Side-chain swaps in a nanobody against a phage tail assembly chaperone-like protein

The target was a phage tail assembly chaperone-like domain-containing protein, possibly just one domain of it: MANTLDEFRSERNAALQASDCLYLSDVQQKLELDEGSIATLDIYRQELRDATTGVTDDNASDAVLPKPVDPQIAAFLKIDIS

The starting binder was a nanobody (VHH): QVQLVESGGGLVQAGGSLRLSCTASGRTSSIYSSAWFRQAPGKEREFLATVRWRTGRTYYMDSVKGRFTISRDKGKNTVYLQMDSLKPEDTAVYYCTAVDLGYPPELYWGQGTQVTVSS

Folding the sequences together gives this model.
Amino acid sequence: MANTLDEFRSERNAALQASDCLYLSDVQQKLELDEGSIATLDIYRQELRDATTGVTDDNASDAVLPKPVDPQIAAFLKIDIS
Amino acid sequence: QVQLVESGGGLVQAGGSLRLSCTASGRTSSIYSSAWFRQAPGKEREFLATVRWRTGRTYYMDSVKGRFTISRDKGKNTVYLQMDSLKPEDTAVYYCTAVDLGYPPELYWGQGTQVTVSS
């Protein structure tokens, strides 16, 4: 759980890094991702890039990372979206 | 907004079959995909399978591949889960979902339907 802006940025950066491989063609082929899934991935990653807006050391403990909306992407990333 | 209603759950003996249905209503024009999850007592919710609405393309998790079939009928705004060779371990509440590609994209959940497989 992040207590500072820097810790929250590190969590956000880790989430971006974990999702990088979903742009590899062999991963996309194995998971049978198509244009729509990739569009949701693009949006998820943009939400991650924007997630630090308004986060400070004073409110970082309340900040929450966005989650992907596509269940297949979430399952691959081991993110509980329920 | 999209509303999802599951049906078709019930009690079945091991080795039997059930077909679940999930009907979408409301603003359904931007639904991209539907999926099934399940949650057994004391366990986390588990993703099972997904279908793309436009193309009918499917993807299955290994736990159900070969036994479950997801499909959709665009004319009825309905997605199905055909469950064959049922085992007691398949006992769970089954949830339907839909991904809407509005702005922002959203994931909608149904209320669930109980499936109980007796040994």
């Amino acid at each position: 759980m992040a207590n500072t802006l820097d810790e929250f940025r590190s969590e956000r950066n880790a989430a971006l890094q974990a999702s990088d491989c979903l742009y590899l063609s062999d991963v996309q082929q194995k998971l049978e991702l198509d244009e729509g899934s990739i569009a949701t991935l693009d949006i998820y990653r943009q939400e991650l890039r924007d997630a630090t807006t308004g986060v400070t050391d004073d409110n970082a403990s309340d900040a929450v990372l966005p989650k992907p909306v596509d269940p297949q992407i979430a399952a691959f990333l081991k993110i509980d979206i329920s | 907004q999209v509303q999802l209603v599951e049906s078709g759950g019930g009690l079945v003996q091991a080795g039997g079959s059930l077909r679940l249905s999930c009907t979408a209503s409301g603003r359904t024009s931007s639904i991209y995909s539907s999926a099934w999850f399940r949650q057994a007592p004391g366990k986390e919710r588990e993703f099972l399978a997904t279908v793309r609405w436009r193309t009918g393309r499917t993807y299955y998790m290994d736990s159900v591949k070969g036994r479950f079939t997801i499909s959709r009928d665009k004319g009825k705004n309905t997605v199905y889960l055909q469950m064959d060779s049922l085992k007691p371990e398949d006992t769970a509440v089954y949830y339907c979902t839909a991904v809407d590609l509005g702005y922002p994209p959203e994931l909608y959940w149904g209320q669930g339907t109980q499936v109980t497989v007796s040994s």

The site had an acidic side, where the target's Glu32–Asp34 loop ran into a helix bearing Glu35, Gly36 and Ser37, and a more hydrophobic side around target Ile43, Val69, Pro71 and Ile81. The nanobody's CDR1 and CDR2 faced the acidic side, with CDR2 also reaching target Gln72, while CDR3 and the framework covered the hydrophobic side.

All structures and binding effects here were computed, and it would take experiments to confirm them. Numbering is sequential along each chain rather than by an antibody scheme, and residues belong to the binder unless marked as the target's.

1. The first candidate was Arg52Lys + Thr58Ile, both in CDR2. Arg52 had formed a salt bridge with target Asp34 and hydrogen bonds to target Ser37 and Gln72, while Thr58 only grazed target Glu32. Predicted binding improved, and this became the working design. Lys52 kept the bond to target Gln72 and rested against target Asp34, while Ile58 stayed peripheral. Thr50 now met target Gln72 and Arg57 met target Glu32, although Glu44 came near the like-charged target Asp80. The smaller lysine may have let its neighbours settle closer, but neither swap was tested alone.

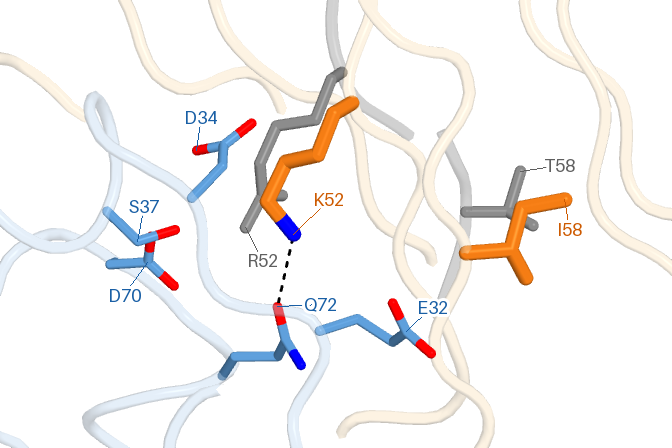
Arg52Lys + Thr58Ile near target Glu32, Asp34, Ser37 and Gln72, with old side chains in gray, new ones in orange and target residues in blue. These views use one predicted model apiece and draw its polar contacts as dashes; the discussion ignores those that don't recur across predictions.

2. Tyr32Leu + Leu107Phe changed CDR1 and CDR3. Tyr32 had lain against target Asp34, Gly36 and Ser37, hydrogen bonding to the aspartate and serine, and Leu107 had touched target Pro71 and Ile81. The candidate ranked far lower. Leu32 reached only target Gly36, and although Phe107 kept its partners, framework Phe37 lost target Ile81. Lost hydrogen bonds or crowding by the new ring could have outweighed a new salt bridge from Lys52 to target Asp70.

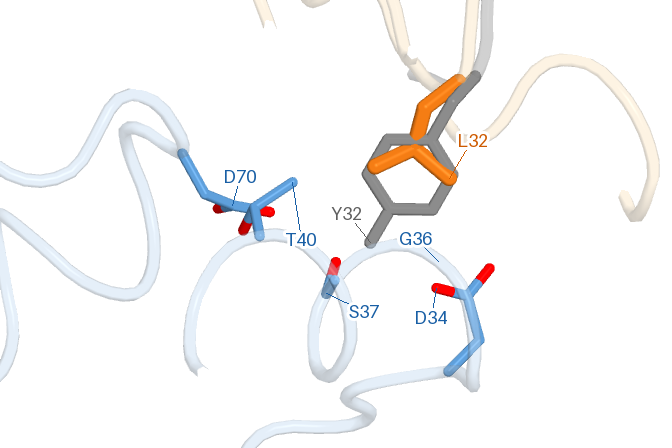
Tyr32Leu beside target Asp34, Gly36 and Ser37.

3. Ala35Leu + Thr50Ile + Pro105Glu altered a residue in each CDR, previously in contact with target Pro71, Gln72 and Ile43, respectively. Predicted binding was sharply reduced, and the complex could not be modelled reliably. Leucine may have been too large for the alanine's space, or glutamate poorly suited to a hydrophobic neighbour.

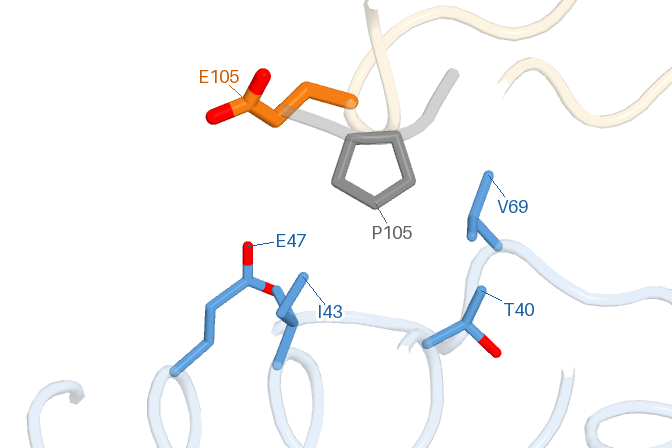
Pro105Glu overlaid on the earlier design's pose, with target Thr40, Ile43, Glu47 and Val69.

4. Next came Thr50Gln + Tyr59Ile in CDR2. Both original residues had leaned on target Gln72, and Tyr59 also on target Leu31. This pair underperformed in silico. Gln50 hydrogen bonded to target Asp70, and Ile59 traded target Leu31 for target Glu32. Lys52 bonded to target Asp34 and Ser37 but released target Gln72, Arg57 lost its bond to the backbone of target Leu33, and Leu107 left target Pro71. The new contacts apparently did not repay the old ones.

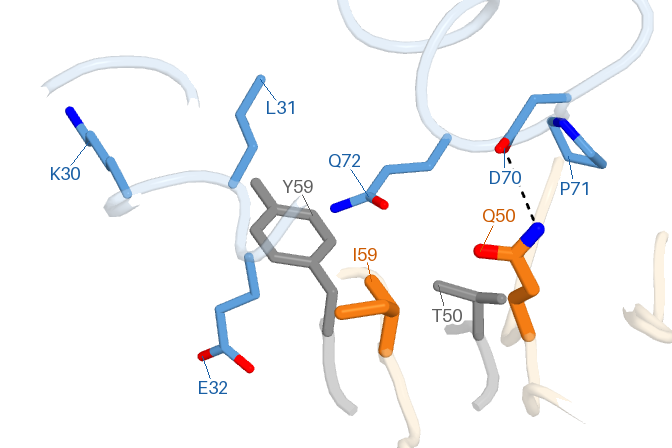
Thr50Gln + Tyr59Ile among target Leu31, Glu32, Asp70 and Gln72.

5. Arg57Met + Ile58Phe + Thr97His spanned CDR2 and CDR3. Arg57 had made a salt bridge with target Glu32 and a hydrogen bond to the backbone of target Leu33. Ile58 had only brushed target Glu32, as Thr97 had target Pro71. Predicted affinity was much lower, with no dependable binding geometry. Methionine can make neither of the arginine's polar interactions, a plausible cause, though the added rings could also have mattered.

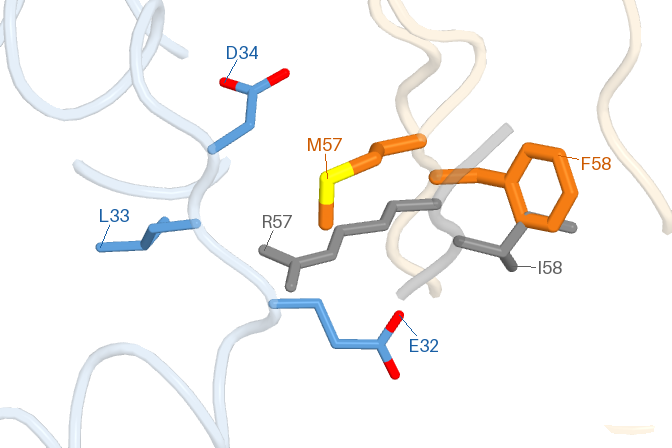
Arg57Met + Ile58Phe next to target Glu32, Leu33 and Asp34.

6. Lys52Glu + Tyr59Ile replaced the CDR2 lysine between target Asp34 and Gln72 and the tyrosine lying on target Leu31 and Gln72. The combination was expected to hurt badly, and the binder's placement became uncertain. Tyr59Ile had appeared in the milder loss of candidate 4, so suspicion fell on putting a negative charge beside the acidic loop.

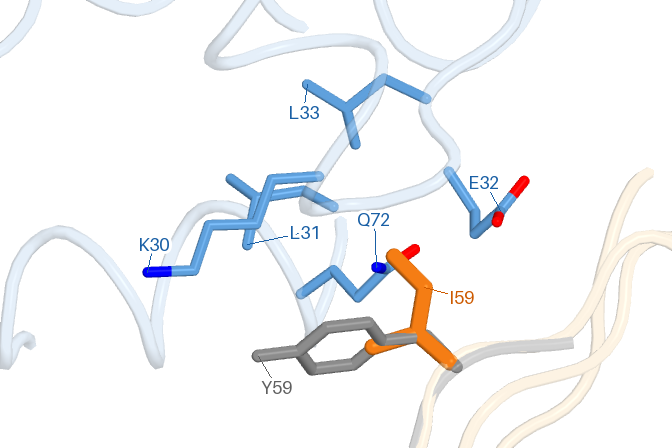
Tyr59Ile superimposed on the earlier design's pose, near target Leu31, Glu32 and Gln72.

7. In Thr55Ser + Pro105Val, the CDR2 threonine had made only glancing contact with target Asp34, and the CDR3 proline had sat against target Ile43. The candidate ranked higher, and both swaps were carried forward. Ser55 hydrogen bonded to target Asp34, while Val105 spanned target Ile43 and Val69. Arg57 gained contact with target Asp34 but gave up its salt bridge to target Glu32. A better-placed hydroxyl, wider hydrophobic coverage or both could explain the gain.

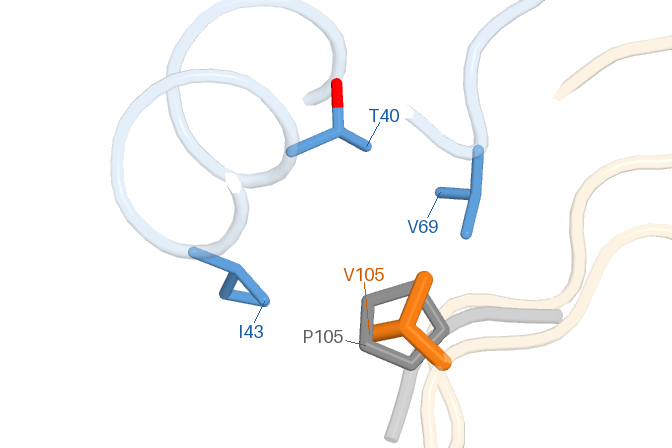
Pro105Val facing target Thr40, Ile43 and Val69.

8. Lys52Arg + Val105Pro restored two starting residues. Lys52 had been bonded to target Gln72, and Val105 had covered target Ile43 and Val69. Predicted binding was reduced. Arg52 regained its salt bridge with target Asp34, but Ser55 lost its bond to that residue, Arg57 lost its bond to target Leu33, and Pro105 missed target Val69. An attractive salt bridge may thus have come at its neighbours' expense, though the proline's share could not be separated.

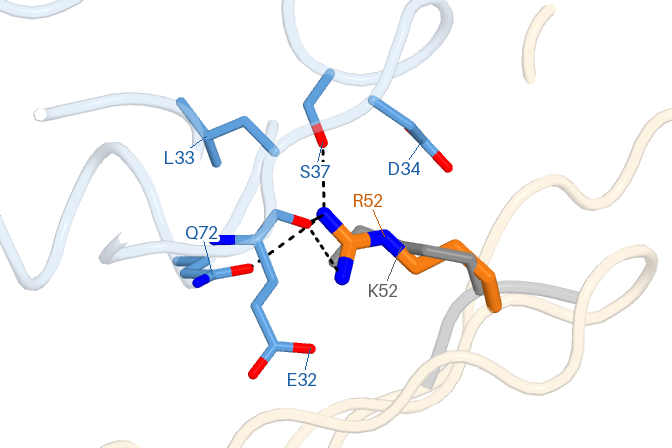
Lys52Arg with target Leu33, Asp34, Ser37 and Gln72.

9. Thr50Ile + Ser55Asp removed two CDR2 hydroxyls: Thr50 had touched target Gln72, and Ser55 had hydrogen bonded to target Asp34. The result ranked far below the working design. Ile50 kept its contact, but Asp55 put a carboxylate close to that of target Asp34. Repulsion was the likeliest problem, even with Lys52 now forming a salt bridge to the same target residue.

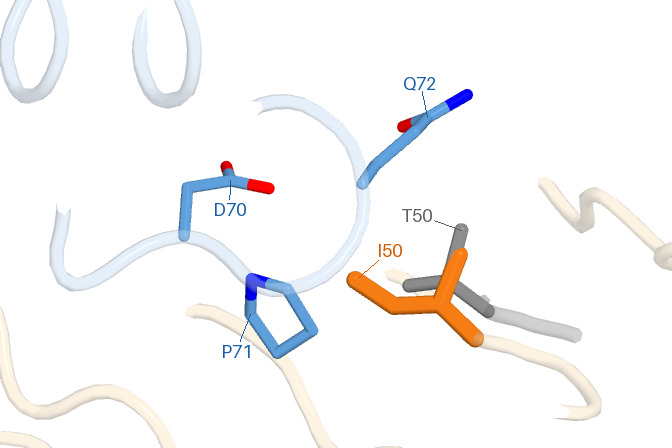
Thr50Ile alongside target Asp70, Pro71 and Gln72.

10. Lys52Asn + Ser55Tyr + Thr97Ile changed the CDR2 hydrogen-bond partners of target Gln72 and Asp34, plus a CDR3 residue at the fringe of target Pro71. Predicted affinity dropped steeply, and no trustworthy pose emerged. Asparagine lacks lysine's reach and charge, and tyrosine may not have fitted where serine had.

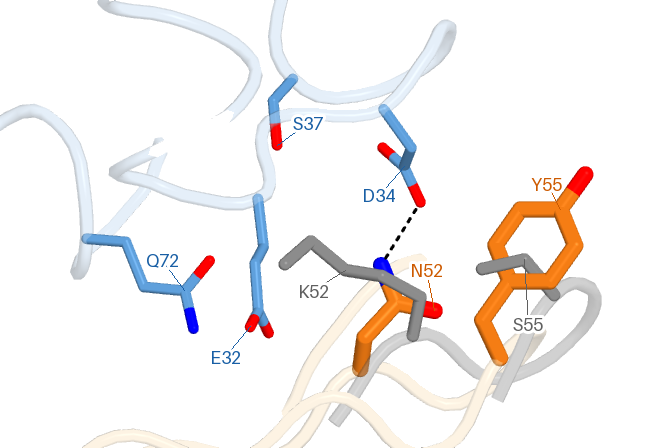
Lys52Asn + Ser55Tyr near target Glu32, Asp34, Ser37 and Gln72.

11. Tyr59Phe + Val105Tyr took the hydroxyl off the ring touching target Leu31 and Gln72, and enlarged the CDR3 residue on target Ile43 and Val69. It underperformed heavily in silico. Both new residues kept the same partners, so the contacts did not explain the loss.

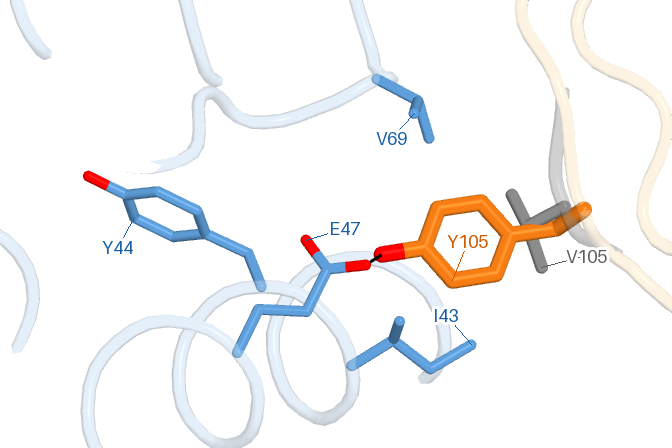
Val105Tyr with target Ile43, Tyr44, Glu47 and Val69.

12. Thr50Gln + Arg57His stayed within CDR2. Thr50 had rested on target Gln72, while Arg57 had lain along target Glu32 and Asp34 and bonded to the backbone between them. This candidate ranked lower. Gln50 made only faint contacts, and His57 bonded to target Glu32 instead. Lys52 switched from target Gln72 to target Asp34, Ser55 lost its hydrogen bond, and Tyr59 left target Leu31, suggesting that the CDR2 contacts depended on one another.

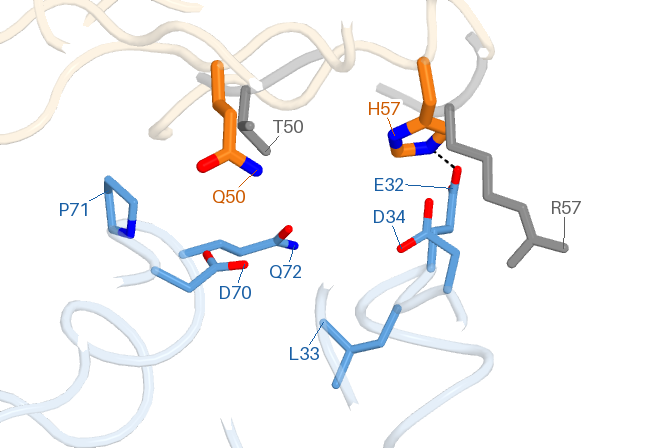
Thr50Gln + Arg57His among target Glu32, Leu33, Asp34, Asp70 and Gln72.

13. Ile58Phe + Leu107Tyr introduced aromatics where Ile58 had skimmed target Glu32 and Leu107 had met target Pro71 and Ile81. Predicted binding was greatly reduced. Phe58 remained marginal, while Tyr107 exchanged target Pro71 for target Val69. Val105 lost target Ile43, and Tyr32 no longer pressed against target Ser37. As in candidate 2, a ring at position 107 may have disturbed nearby packing.

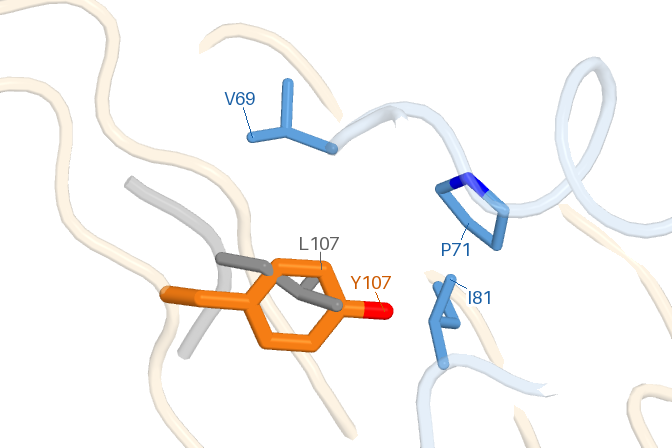
Leu107Tyr beside target Val69, Pro71 and Ile81.

14. Tyr32Lys + Arg57Trp replaced the CDR1 tyrosine bonded to target Asp34 and Ser37 and the CDR2 arginine bonded to the backbone of target Leu33. Together they were expected to hurt considerably. The modelled complex was too uncertain to read, but a bulky, neutral tryptophan was probably a poor substitute for a flexible cation on the acidic loop.

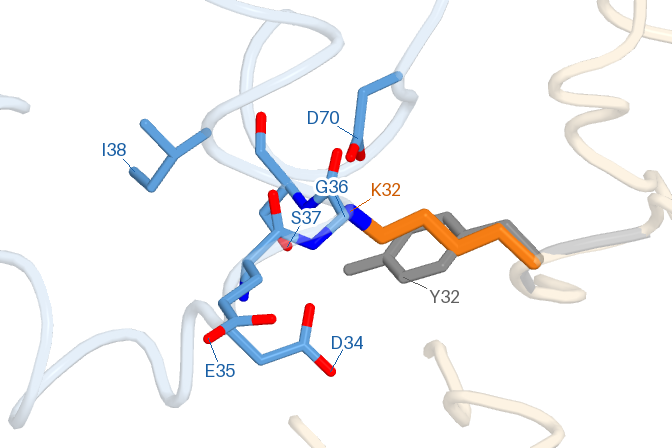
Tyr32Lys placed on the earlier design's pose, with target Asp34, Glu35, Gly36 and Ser37.

15. Tyr32Ile + Val105Phe changed the same tyrosine, which lay over target Asp34, Gly36 and Ser37, and the valine on target Ile43 and Val69. Predicted affinity was far lower, and the binding mode was unresolved. Read with candidate 11, this hinted that an aromatic ring was too large for position 105, although neither candidate isolated that swap.

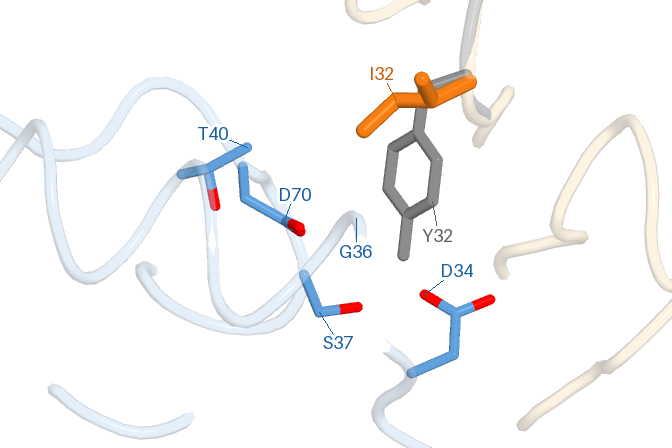
Tyr32Ile overlaid on the earlier design's pose, near target Asp34, Gly36 and Ser37.

16. Thr97Pro + Val99Leu lay in CDR3, where Thr97 had grazed target Pro71 and Val99 had contacted target Val69. Predicted binding was essentially unchanged, and the swaps were not kept. Pro97 had no lasting contact, while Leu99 reached target Val69 and Asp70. Lys52 and Arg57 added polar interactions with target Glu32, and Leu101 met target Gly36, but Val105 lost target Ile43. Gains and losses may have cancelled.

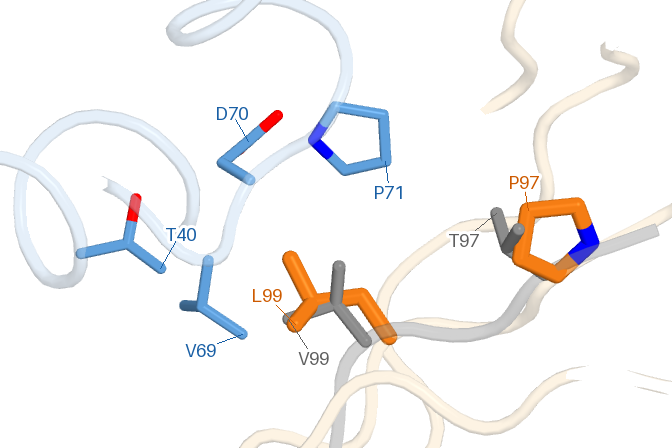
Thr97Pro + Val99Leu with target Thr40, Val69, Asp70 and Pro71.

17. Ser30Asp + Tyr32Ser + Glu106Lys combined two CDR1 swaps with one in CDR3. Ser30 and Glu106 had no persistent partners, whereas Tyr32 had hydrogen bonded to target Asp34 and Ser37. The candidate outperformed the working design in silico and replaced it. Ser32 merely brushed target Gly36, and neither Asp30 nor Lys106 engaged the target steadily. However, Arg54 gained a salt bridge with target Glu35. Lys52 bonded to the backbone of target Glu32 and touched target Asp34, which Arg57 released. Removing the ring may have let CDR2 reseat, and the more positive net charge may have suited the acidic target, but no single swap could be credited.

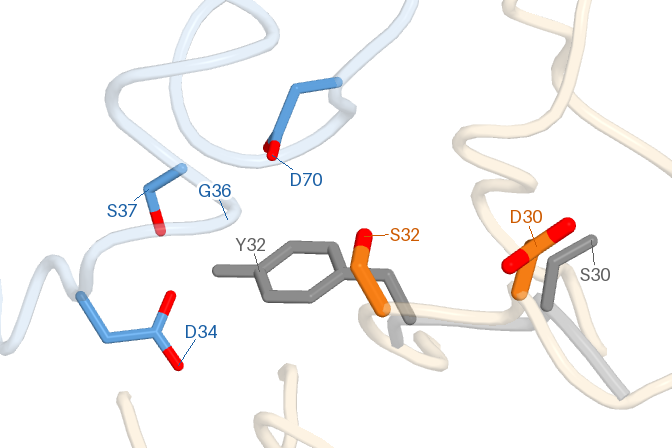
Ser30Asp + Tyr32Ser with target Asp34, Gly36, Ser37 and Asp70.

18. Lys52Phe + Arg54Gly + Leu101Asp altered CDR2 and CDR3. Lys52 had engaged target Glu32, Asp34 and Gln72, Arg54 had paired with target Glu35, and Leu101 had lightly touched target Gly36, Ala39 and Thr40. The candidate ranked much lower and could not be placed with confidence. Removing two positive charges while adding a negative one probably worked against this acidic surface.

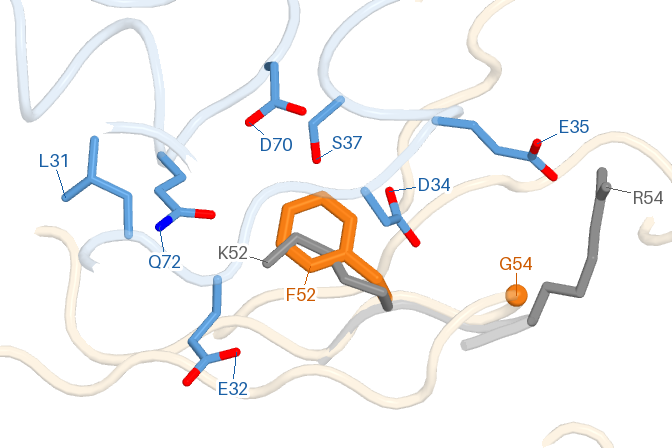
Lys52Phe + Arg54Gly superimposed on the earlier design's pose, with target Glu32, Asp34, Glu35 and Gln72.

19. Lys52Gln + Arg57Asn put neutral amides in place of the CDR2 residues bonded to the backbone of target Glu32 and Leu33, respectively. Predicted binding was strongly reduced, with no reliable structure to inspect. Amides can still donate hydrogen bonds, so the missing ingredient was likely charge, reach or both.

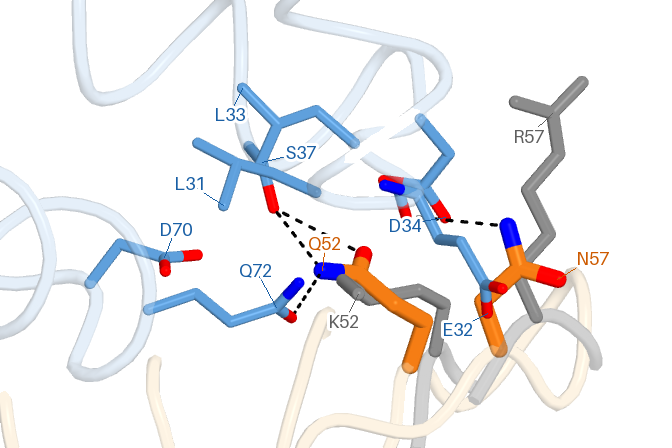
Lys52Gln + Arg57Asn near target Glu32, Leu33, Asp34 and Gln72.

Candidate 17 was the best overall. It carried Ser30Asp + Tyr32Ser + Arg52Lys + Thr55Ser + Thr58Ile + Pro105Val + Glu106Lys, ranked far higher than the start and had a confidently modelled interface.

Its sequence was: QVQLVESGGGLVQAGGSLRLSCTASGRTSDISSSAWFRQAPGKEREFLATVKWRSGRIYYMDSVKGRFTISRDKGKNTVYLQMDSLKPEDTAVYYCTAVDLGYPVKLYWGQGTQVTVSS

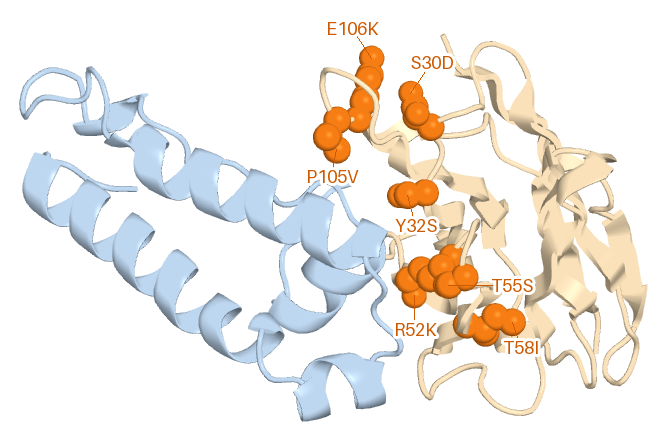
The whole final complex, with the target in pale blue, the binder in pale orange and side chains that differ from the start as orange spheres.

On the target's acidic side, the predictions favored long, positive side chains in CDR2: Lys52 linking the loop to target Gln72, Arg54 pairing with target Glu35, and Arg57 holding the backbone of target Leu33. Beside them they favored small hydroxyl residues, Ser55 at target Asp34 and Thr50 at target Gln72, with Tyr59 over target Leu31. Position 32 did not need its well-connected tyrosine, though serine was the only replacement seen in an improved candidate.

On the hydrophobic side, they favored modest aliphatic residues, with Val105 on target Ile43 and Val69, and Ala35 and Leu107 on target Pro71. Framework Phe37 and Phe47 also surrounded that proline, and Arg45 and Trp109 met target Ser82, but these four were never varied.

Since swaps always came in groups, each preference remained an inference. The patterns the predictions disfavored were acids at positions 52 or 55, loss of positive charge in CDR2, larger residues at position 50, and aromatic rings at positions 105 or 107.